Side-chain swaps in a nanobody against a PucR family regulator

The target is a PucR family transcriptional regulator from Rubrobacter, possibly a single domain of it: MSPEPQDLDRLLGDLGGSEVLDGFAALISPLERYDREHNSDLAKTLRVYFESNANASEAAQRLYLHRNSLNYRLLRVQSITGLDLGDPKAKLALQLGLLRATERDRANEPQHPQQVAGNGDRNSQG

The starting nanobody, numbered sequentially along its chain: QVQLVESGGGLVQVGGSLRLSCVVSGSIETIFLMGWYRQAPGKRREMVADILPAGTTDYAGSVKGRFTISRDNAKKTSYLQMNNVKPEDTGVYYCRLVSLGLYWGQGTQVTVSS

Folding the sequences together gives this model.
């Protein structure tokens, strides 16, 4: 009757590890490239935005940004991708892309016996 | 359903040019990304080029500067212009698109001859 919560983290990890989502990760790659070239955080901003239930004011608070700065970044995301953040299907596609990108970063992270709070698995290390 | 029809493949001389087209037909609401992959015999399928609705592109390093992807959103069509082709460009070229699903074409053969 109550399904075991199936370890949602495990299911999301399995899904994010699937090469089938490489197509969705391609939606994120231009943002990651922009971030590298401009030393910016558009991909992180988008991730926090979705974690904030697509609430721009809440995302700005979590990122310690002025609301106008957050809005500018989201406009930049839309300009680079051509995807409308008001479109539920575009939001879902971007979230799948972010899920894949996050798991690729985690899989490339060296294994260490240490705790990483919050967002520590995003680094890629050789 | 959704169908991807590639065309334009064939034989091309080293240094020559070829233009591939992919037409999307059927009931699909939003196309987030159109792209091309290729597969040479005995090798894994690799990305060649992607294009987003805003026109932002991404290319494999091996084709950058030689290939150009473009899209016509109204016609639901992508194009891959292949210039200055090399023997290593030989393979089956697959159209691909990202919507709320992942779709592949059947592939079109490109053969580069000396």
């Amino acid at each position: 009757m109550s399904p075991e919560p199936q370890d949602l983290d495990r299911l999301l990890g399995d899904l994010g590890g699937s090469e089938v989502l490489d197509g969705f990760a391609a939606l994120i790659s231009p943002l990651e490239r922009y971030d590298r070239e401009h030393n910016s955080d558009l991909a992180k901003t988008l991730r926090v935005y979705f974690e904030s239930n697509a609430n721009a004011s809440e995302a700005a608070q979590r990122l310690y940004l002025h609301r106008n700065s957050l809005n500018y970044r989201l406009l930049r995301v839309q300009s680079i991708t051509g995807l409308d953040l008001g479109d539920p299907k575009a939001k879902l596609a971007l979230q799948l892309g972010l899920l894949r990108a996050t798991e690729r970063d985690r899989a490339n992270e060296p294994q260490h016996p240490q705790q990483v709070a919050g967002n520590g698995d995003r680094n890629s290390q050789g | 359903q959704v169908q991807l029809v590639e065309s334009g493949g064939g034989l091309v001389q080293v240094g020559g040019s070829l233009r591939l087209s992919c037409v999307v037909s059927g009931s699909i609401e939003t196309i987030f990304l159109m792209g091309w992959y290729r597969q040479a015999p005995g090798k894994r399928r690799e990305m060649v080029a992607d294009i987003l609705p805003a026109g932002t592109t991404d290319y494999a390093g091996s084709v950058k500067g030689r290939f150009t992807i473009s899209r016509d959103n109204a016609k639901k069509t992508s194009y891959l212009q292949m210039n200055n082709v090399k023997p290593e460009d030989t393979g089956v070229y697959y159209c691909r698109l990202v919507s709320l699903g992942l779709y592949w074409g059947q592939g079109t053969q490109v053969t580069v001859s000396s």

Every structure and every effect on binding here is a computer prediction, not a measurement.

1. Problem: In the nanobody's CDR1 loop, Thr30 only grazes the target's Asp87. What does swapping threonine 30 to asparagine do? Solution: The swap is computed to be highly unfavorable, and the model finds no convincing way to dock the candidate. So faint a contact does not explain so large an effect. The starting design remains the current lead.

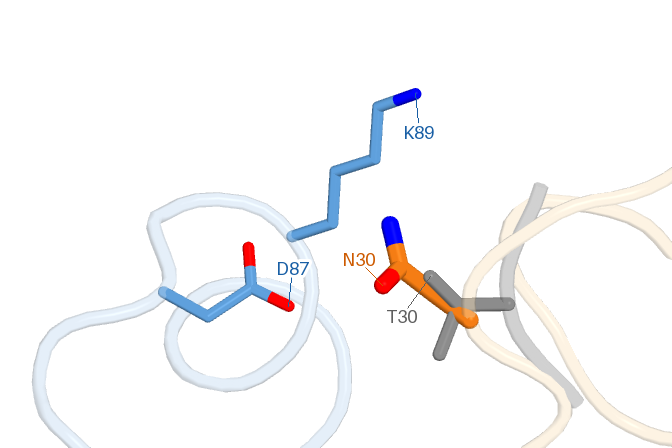
Threonine 30 to asparagine, laid onto the earlier pose near Asp87 and Lys89, with the old side chain gray, the new one orange and target residues blue. Each close-up shows one of several predicted models, with close polar atoms joined by dashes; the discussion ignores those that don't recur across predictions.

2. Problem: Asp58 in CDR2 forms a salt bridge with the target's Arg33. What follows from aspartate 58 to threonine, which removes the charge? Solution: Computed binding goes up, and this candidate becomes the current lead. Thr58 hydrogen-bonds to the same arginine. A neutral partner seems to be enough here, perhaps because it costs less to strip of water than a carboxylate does.

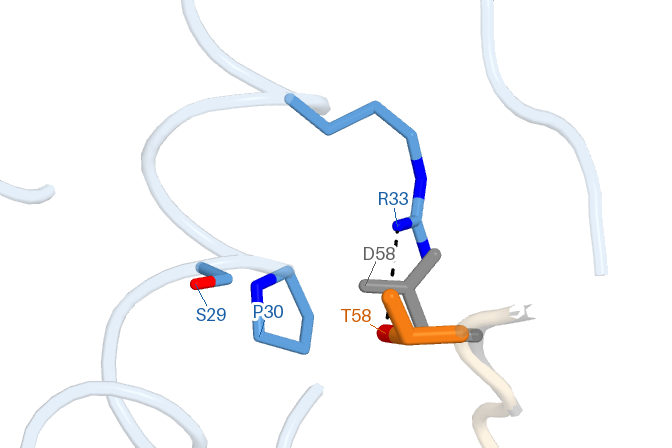
Aspartate 58 to threonine, with the target's Ser29, Pro30 and Arg33.

3. Problem: Next door, Thr57 hydrogen-bonds to the target's Arg33 through its backbone. How does threonine 57 to aspartate fare? Solution: It is predicted to be harmless but no real help, so the current lead stays. Asp57 makes the same backbone bond and adds no salt bridge. A contact made by the main chain probably depends little on the side chain.

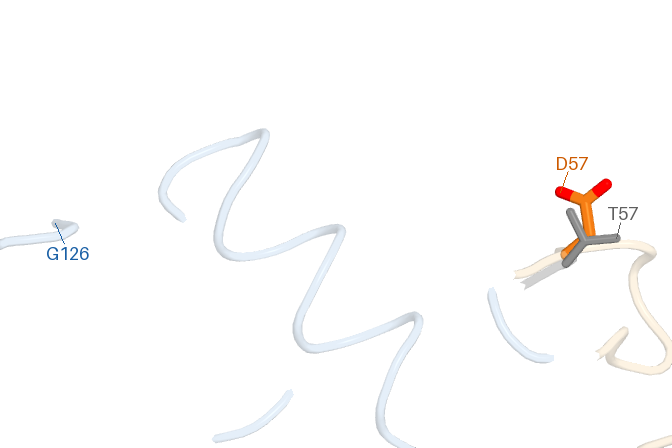
Threonine 57 to aspartate, with the target's Gly126.

4. Problem: In CDR1, Thr30 brushes the target's Asp87, while Phe32 nestles among its Leu27, Leu83, Lys89, Ala90 and Ala93. What if we pair threonine 30 to serine with phenylalanine 32 to tyrosine? Solution: The candidate is far less likely to bind, by the model, and is dropped. It has no reliable docked position. Tyrosine's hydroxyl may be unwelcome in that largely nonpolar pocket, but the two swaps cannot be judged separately.

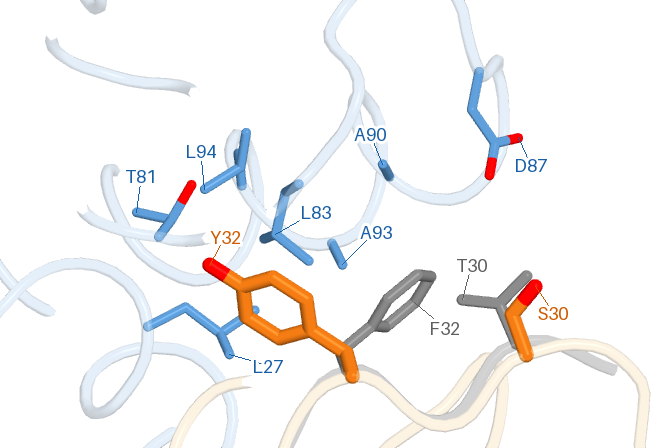
Threonine 30 to serine and phenylalanine 32 to tyrosine, laid onto the earlier pose near the target's Leu27, Leu83, Asp87, Ala90 and Ala93.

5. Problem: Leu33 of CDR1 rests against Ala26 and Leu27 on a target helix. What comes of shortening it, leucine 33 to valine? Solution: The swap is predicted to boost binding and joins Thr58 in the current lead. Val33 keeps both contacts, although the nanobody's Leu102 loses its packing against the target's Phe24. A compact nonpolar side chain may simply sit more comfortably against this helix.

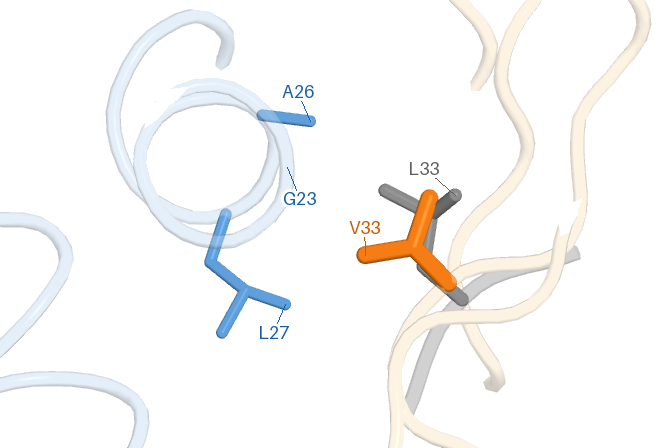
Leucine 33 to valine, with the target's Gly23, Ala26 and Leu27.

6. Problem: Ala54 in CDR2 shares a backbone-to-backbone hydrogen bond with the target's Thr81. Where does alanine 54 to histidine take us? Solution: Computed binding goes down sharply, so alanine stays. His54 lies against the target's Gly82, but the hydrogen bond disappears and the nanobody's Pro53 loses its own contact with Gly82. The larger side chain probably nudges the loop out of alignment.

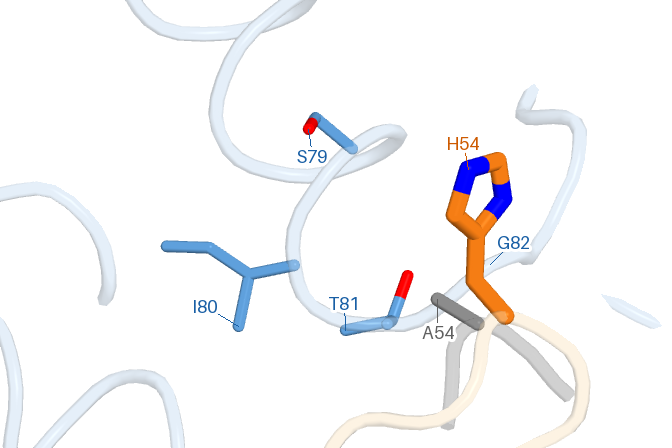
Alanine 54 to histidine, with the target's Ser79, Ile80, Thr81 and Gly82.

7. Problem: The nanobody's Val33 now covers the target's Ala26 and Leu27. How does valine 33 to threonine, a residue of nearly the same shape, compare? Solution: It is predicted to be very harmful, and valine is kept. Thr33 only skims the target's Gly23, Ala26 and Leu27. With a hydroxyl in place of a methyl group, the likely trouble is polarity against a nonpolar surface.

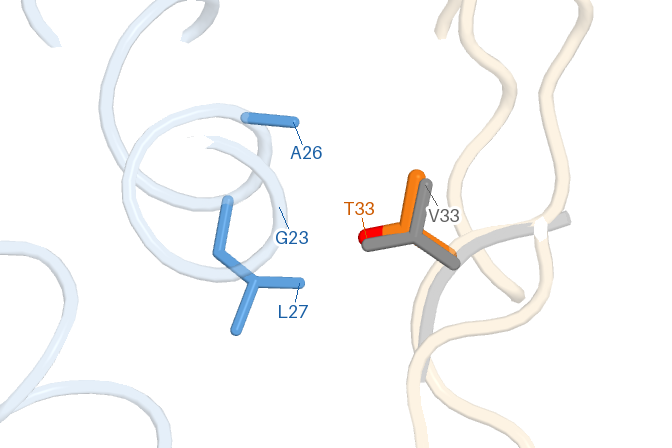
Valine 33 to threonine, with the target's Gly23, Ala26 and Leu27.

8. Problem: Pro53 in CDR2 leans on Gly82, in a target loop. What is the effect of proline 53 to tyrosine? Solution: The model makes this candidate much less likely to bind, and it is set aside. Tyr53 still meets Gly82, but the backbone bond between the nanobody's Ala54 and the target's Thr81 is lost, as in candidate 6. Proline's rigid ring may hold the turn in the shape that bond needs.

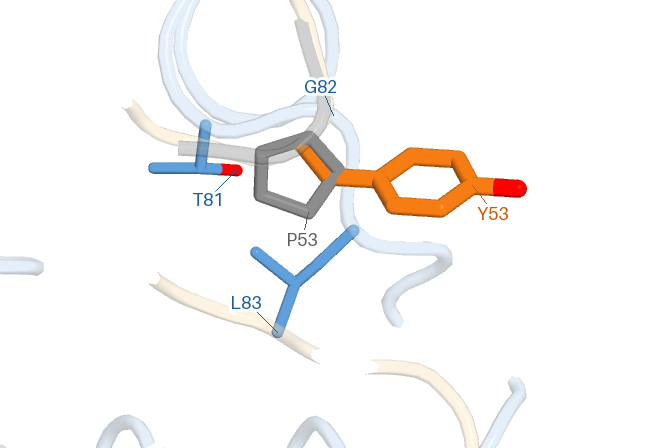
Proline 53 to tyrosine, with the target's Thr81, Gly82 and Leu83.

9. Problem: In the current lead, Thr30 of CDR1 lightly touches the target's Lys89, and Leu100 of CDR3 presses against it. What happens with threonine 30 to asparagine plus leucine 100 to phenylalanine? Solution: The pair is computed to be favorable, and both swaps enter the current lead. Asn30 packs against Lys89, and Phe100 spans the target's Phe24, Lys89 and Leu92, while the nanobody's Phe32 gives up the target's Ala90. The ring's wider nonpolar reach is a plausible cause, though neither swap is tested alone on this background. Asn30 fared badly in candidate 1, so context appears to matter.

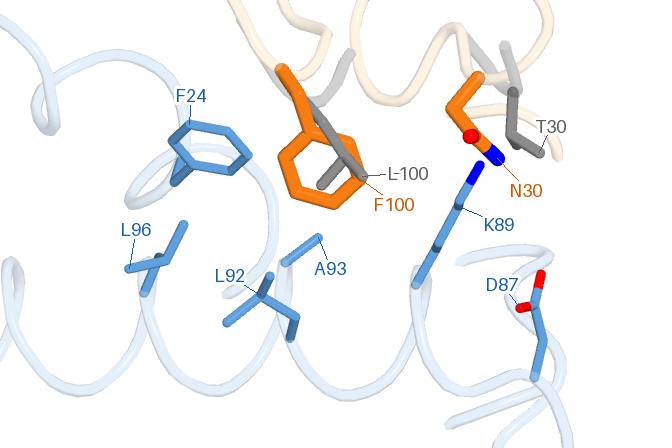
Threonine 30 to asparagine and leucine 100 to phenylalanine, with the target's Phe24, Asp87, Lys89 and Leu92.

10. Problem: Phe32 in CDR1 now contacts the target's Phe24, Leu27, Leu83, Lys89 and Ala93. What should we expect from phenylalanine 32 to proline? Solution: The swap is predicted to diminish binding greatly and is discarded. No trustworthy complex emerges. Proline cannot fill the space of an aromatic ring and also constrains the backbone, so this probably removes a central anchor.

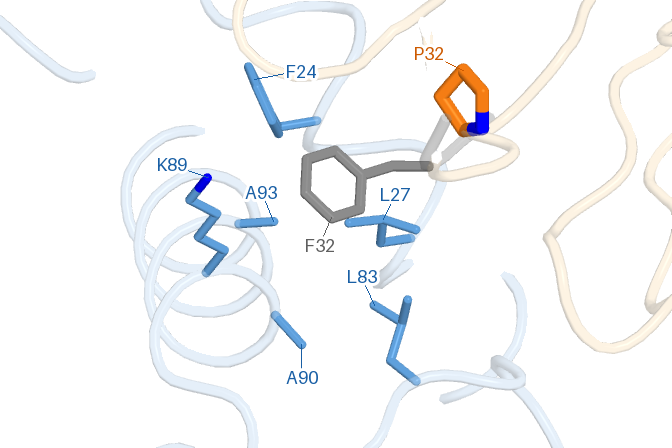
Phenylalanine 32 to proline, laid onto the earlier pose near the target's Phe24, Leu27, Leu83, Lys89 and Ala93.

11. Problem: Ser99 in CDR3 makes only glancing contact with the target's Phe24. What does the nonpolar swap serine 99 to isoleucine bring? Solution: Computed binding goes down, and serine remains. Ile99 gets no better grip on Phe24, although the neighboring Phe100 picks up the target's Ala93. The contacts do not account for the decline.

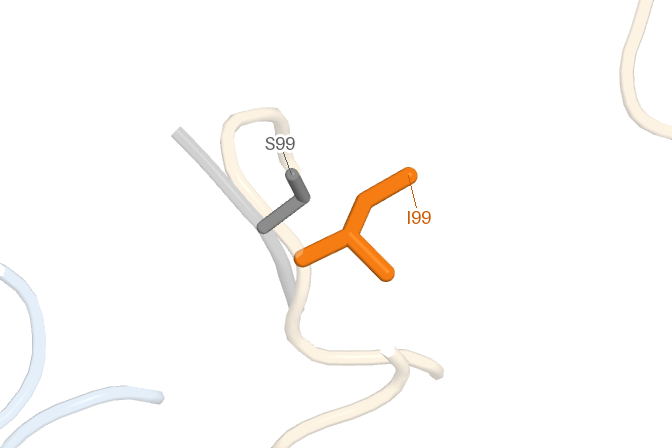
Serine 99 to isoleucine, with no target residue close enough to be drawn.

12. Problem: Asn30 in CDR1 lies against the target's Lys89. How much changes with asparagine 30 to serine? Solution: The candidate is about as likely to bind, by the model, and the current lead keeps asparagine. Ser30 hardly reaches Lys89, which suggests that this packing contributes little. It also points indirectly to Phe100 as the more useful swap in candidate 9.

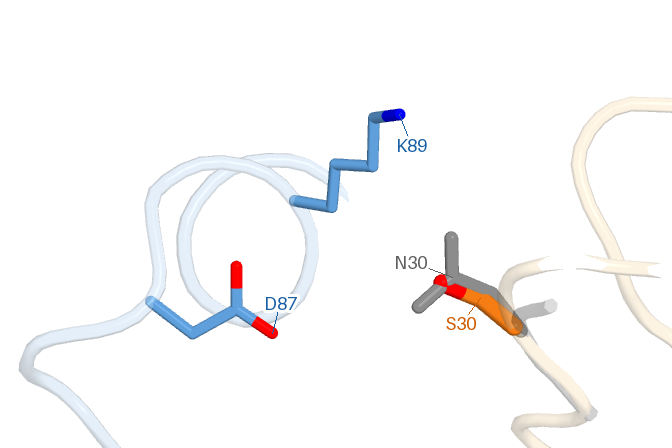
Asparagine 30 to serine, with the target's Asp87 and Lys89.

13. Problem: The nanobody's Asn30 contacts the target's Lys89, and Val98 in CDR3 sits on the target's Gly23 and Phe24. What is the net result of asparagine 30 to arginine with valine 98 to alanine? Solution: Together they are computed to be strongly unfavorable, and neither is kept. Arg30 gains a salt bridge with the target's Asp87, while Ala98 holds Gly23 but loses Phe24. Lost nonpolar packing may outweigh the new charge pair, though either swap could be responsible.

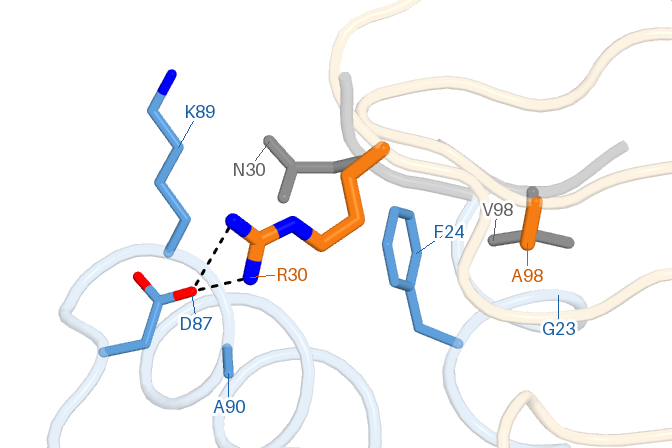
Asparagine 30 to arginine and valine 98 to alanine, with the target's Gly23, Phe24, Asp87 and Lys89.

14. Problem: The nanobody's Val33 meets the target's Ala26 and Leu27, and its Ala54 bonds to the backbone of the target's Thr81. How does the interface respond to valine 33 to isoleucine with alanine 54 to phenylalanine? Solution: Computed binding goes down steeply, and the current lead stands. The model cannot place this candidate with confidence. Crowding at position 54 would fit the histidine result, but the isoleucine may share the blame.

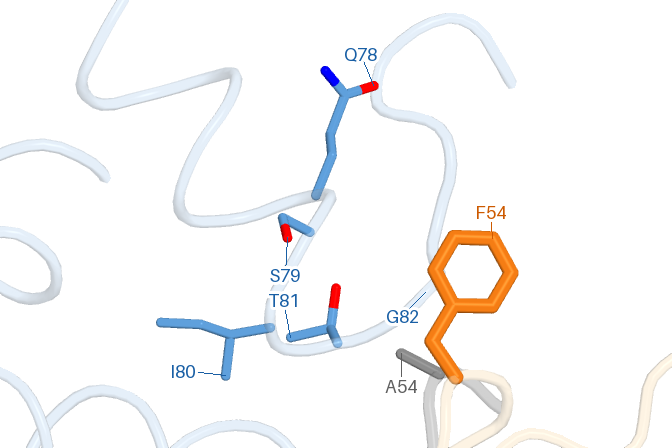
Alanine 54 to phenylalanine, from the candidate that also has valine 33 to isoleucine, laid onto the earlier pose near the target's Ile80, Thr81 and Gly82.

15. Problem: Leu102 in CDR3 just brushes the target's Val20. What does leucine 102 to lysine do? Solution: The swap is predicted to be harmless, with no clear gain, and is not carried forward. Lys102 makes no lasting contact with the target. This position seems to lie at the rim, where a charge can stay in water.

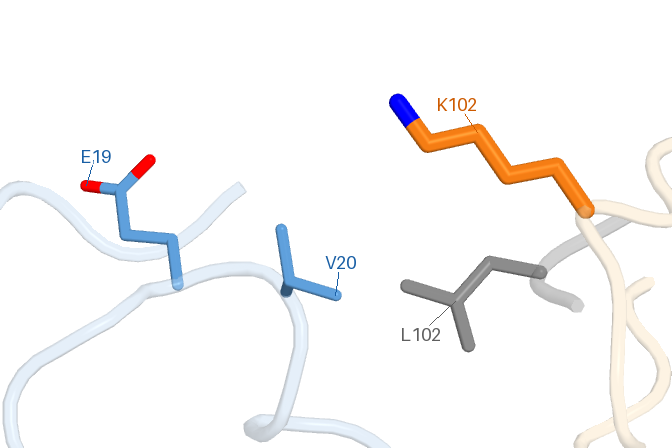
Leucine 102 to lysine, with the target's Glu19 and Val20.

16. Problem: Leu52 in CDR2 fits against the target's Leu27, Pro30 and Thr81. What follows from leucine 52 to isoleucine, its isomer? Solution: This is predicted to diminish binding severely, so leucine stays. Ile52 touches the same residues, and the contacts alone give no explanation. Branching closer to the backbone may spoil the fit or strain the loop.

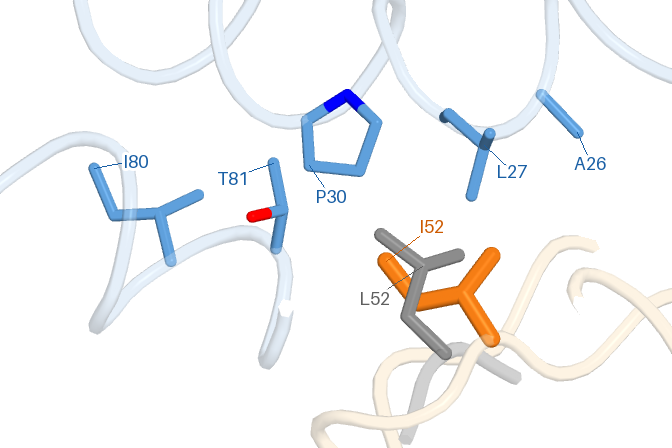
Leucine 52 to isoleucine, with the target's Leu27, Pro30 and Thr81.

17. Problem: Phe100 in CDR3 lies across the target's Phe24, Lys89 and Leu92. How does phenylalanine 100 to threonine fare? Solution: The candidate is less likely to bind, by the model, and is passed over. Thr100 retains only Lys89. Elsewhere, the nanobody's Asn30 loses Lys89, its Phe32 trades the target's Phe24 for Ala90, and its Pro53 gains the target's Leu83. A small polar residue apparently cannot cover the patch that the ring does.

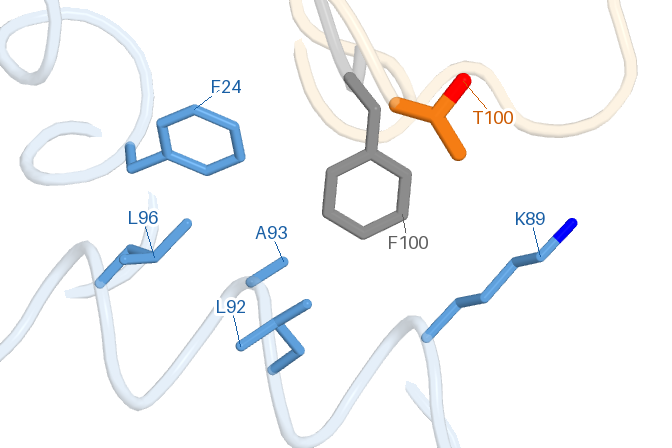
Phenylalanine 100 to threonine, with the target's Phe24, Lys89 and Leu92.

18. Problem: Arg96, at the base of CDR3, has only a faint contact with the target's Gly23. What comes of arginine 96 to leucine? Solution: The swap is predicted to be very harmful and is left behind. The model settles on no dependable binding position. The contact with Gly23 does not explain this; arginine may instead support the nanobody's own loop structure.

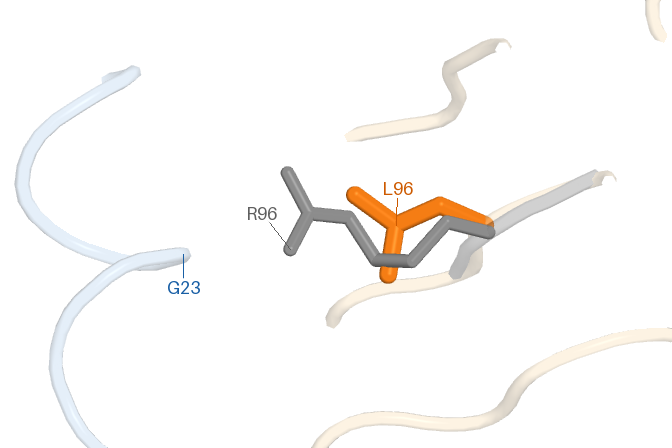
Arginine 96 to leucine, laid onto the earlier pose near the target's Gly23.

19. Problem: The nanobody's Phe100 still packs against the target's Phe24, Lys89 and Leu92. With that lysine nearby, what does phenylalanine 100 to aspartate do? Solution: It is computed to be highly unfavorable, and phenylalanine is retained. No credible docking remains. Like threonine, aspartate is too short to replace the ring, and putting a charge against nonpolar residues probably costs more than pairing with Lys89 could repay.

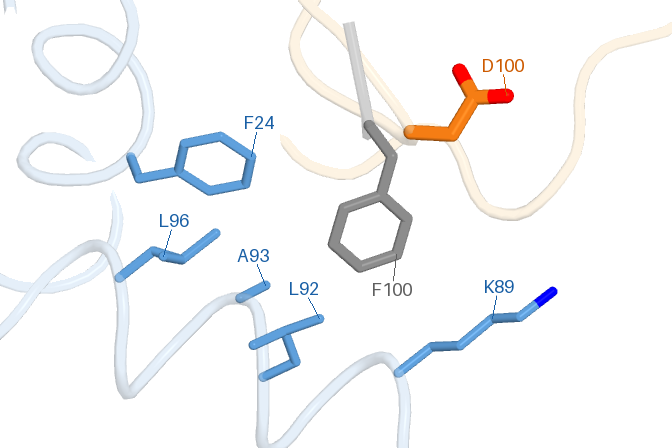
Phenylalanine 100 to aspartate, laid onto the earlier pose near the target's Phe24, Lys89 and Leu92.

The best design overall is candidate 9, which carries threonine 30 to asparagine, leucine 33 to valine, aspartate 58 to threonine and leucine 100 to phenylalanine. It is far more likely to bind than the starting nanobody, by the model, and its interface is predicted with confidence.

Its sequence is: QVQLVESGGGLVQVGGSLRLSCVVSGSIENIFVMGWYRQAPGKRREMVADILPAGTTTYAGSVKGRFTISRDNAKKTSYLQMNNVKPEDTGVYYCRLVSFGLYWGQGTQVTVSS

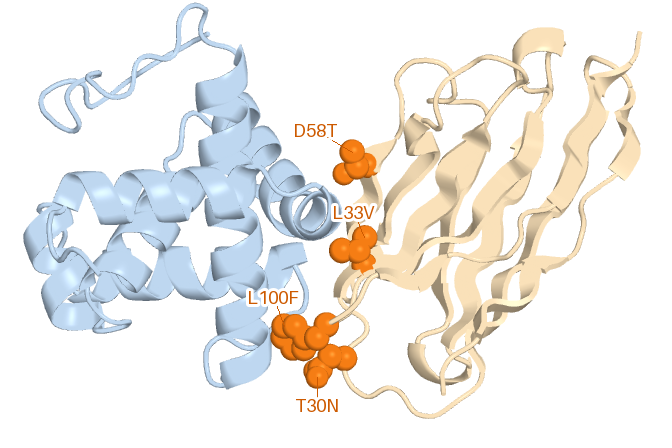
The whole final complex, with the target pale blue, the nanobody pale orange and the side chains that differ from the start as orange spheres.

What does this target want from a binder? Above all, the predictions favor well-fitted nonpolar side chains against its helices. The nanobody's Phe32 and Phe100 cover the surface around the target's Phe24, Leu27, Lys89, Leu92 and Ala93. Position 33 does best with compact, nonpolar valine, and position 52 prefers leucine to isoleucine. Val98 adds packing on the target's Gly23 and Phe24, though its contribution is never isolated.

Around that core, the predictions favor keeping the nanobody's Pro53 and small Ala54, which preserve the backbone bond to the target's Thr81. The target's Arg33 is well served by neutral Thr58 and the backbone of residue 57. The nanobody's Glu29 forms a salt bridge with the target's Lys89, and its Thr56 packs on the target's Pro30 and Ile80 and hydrogen-bonds to the Ile80 backbone, but neither is varied. Positions 57 and 102 tolerate the charges tried, and position 30 accepts asparagine or serine once Phe100 is present.

The predictions argue against polar or charged side chains at nanobody positions 33 and 100, bulky rings at 53 and 54, and giving up Phe32. They also favor leaving Arg96 and Ser99 alone, even though both make little contact with the target.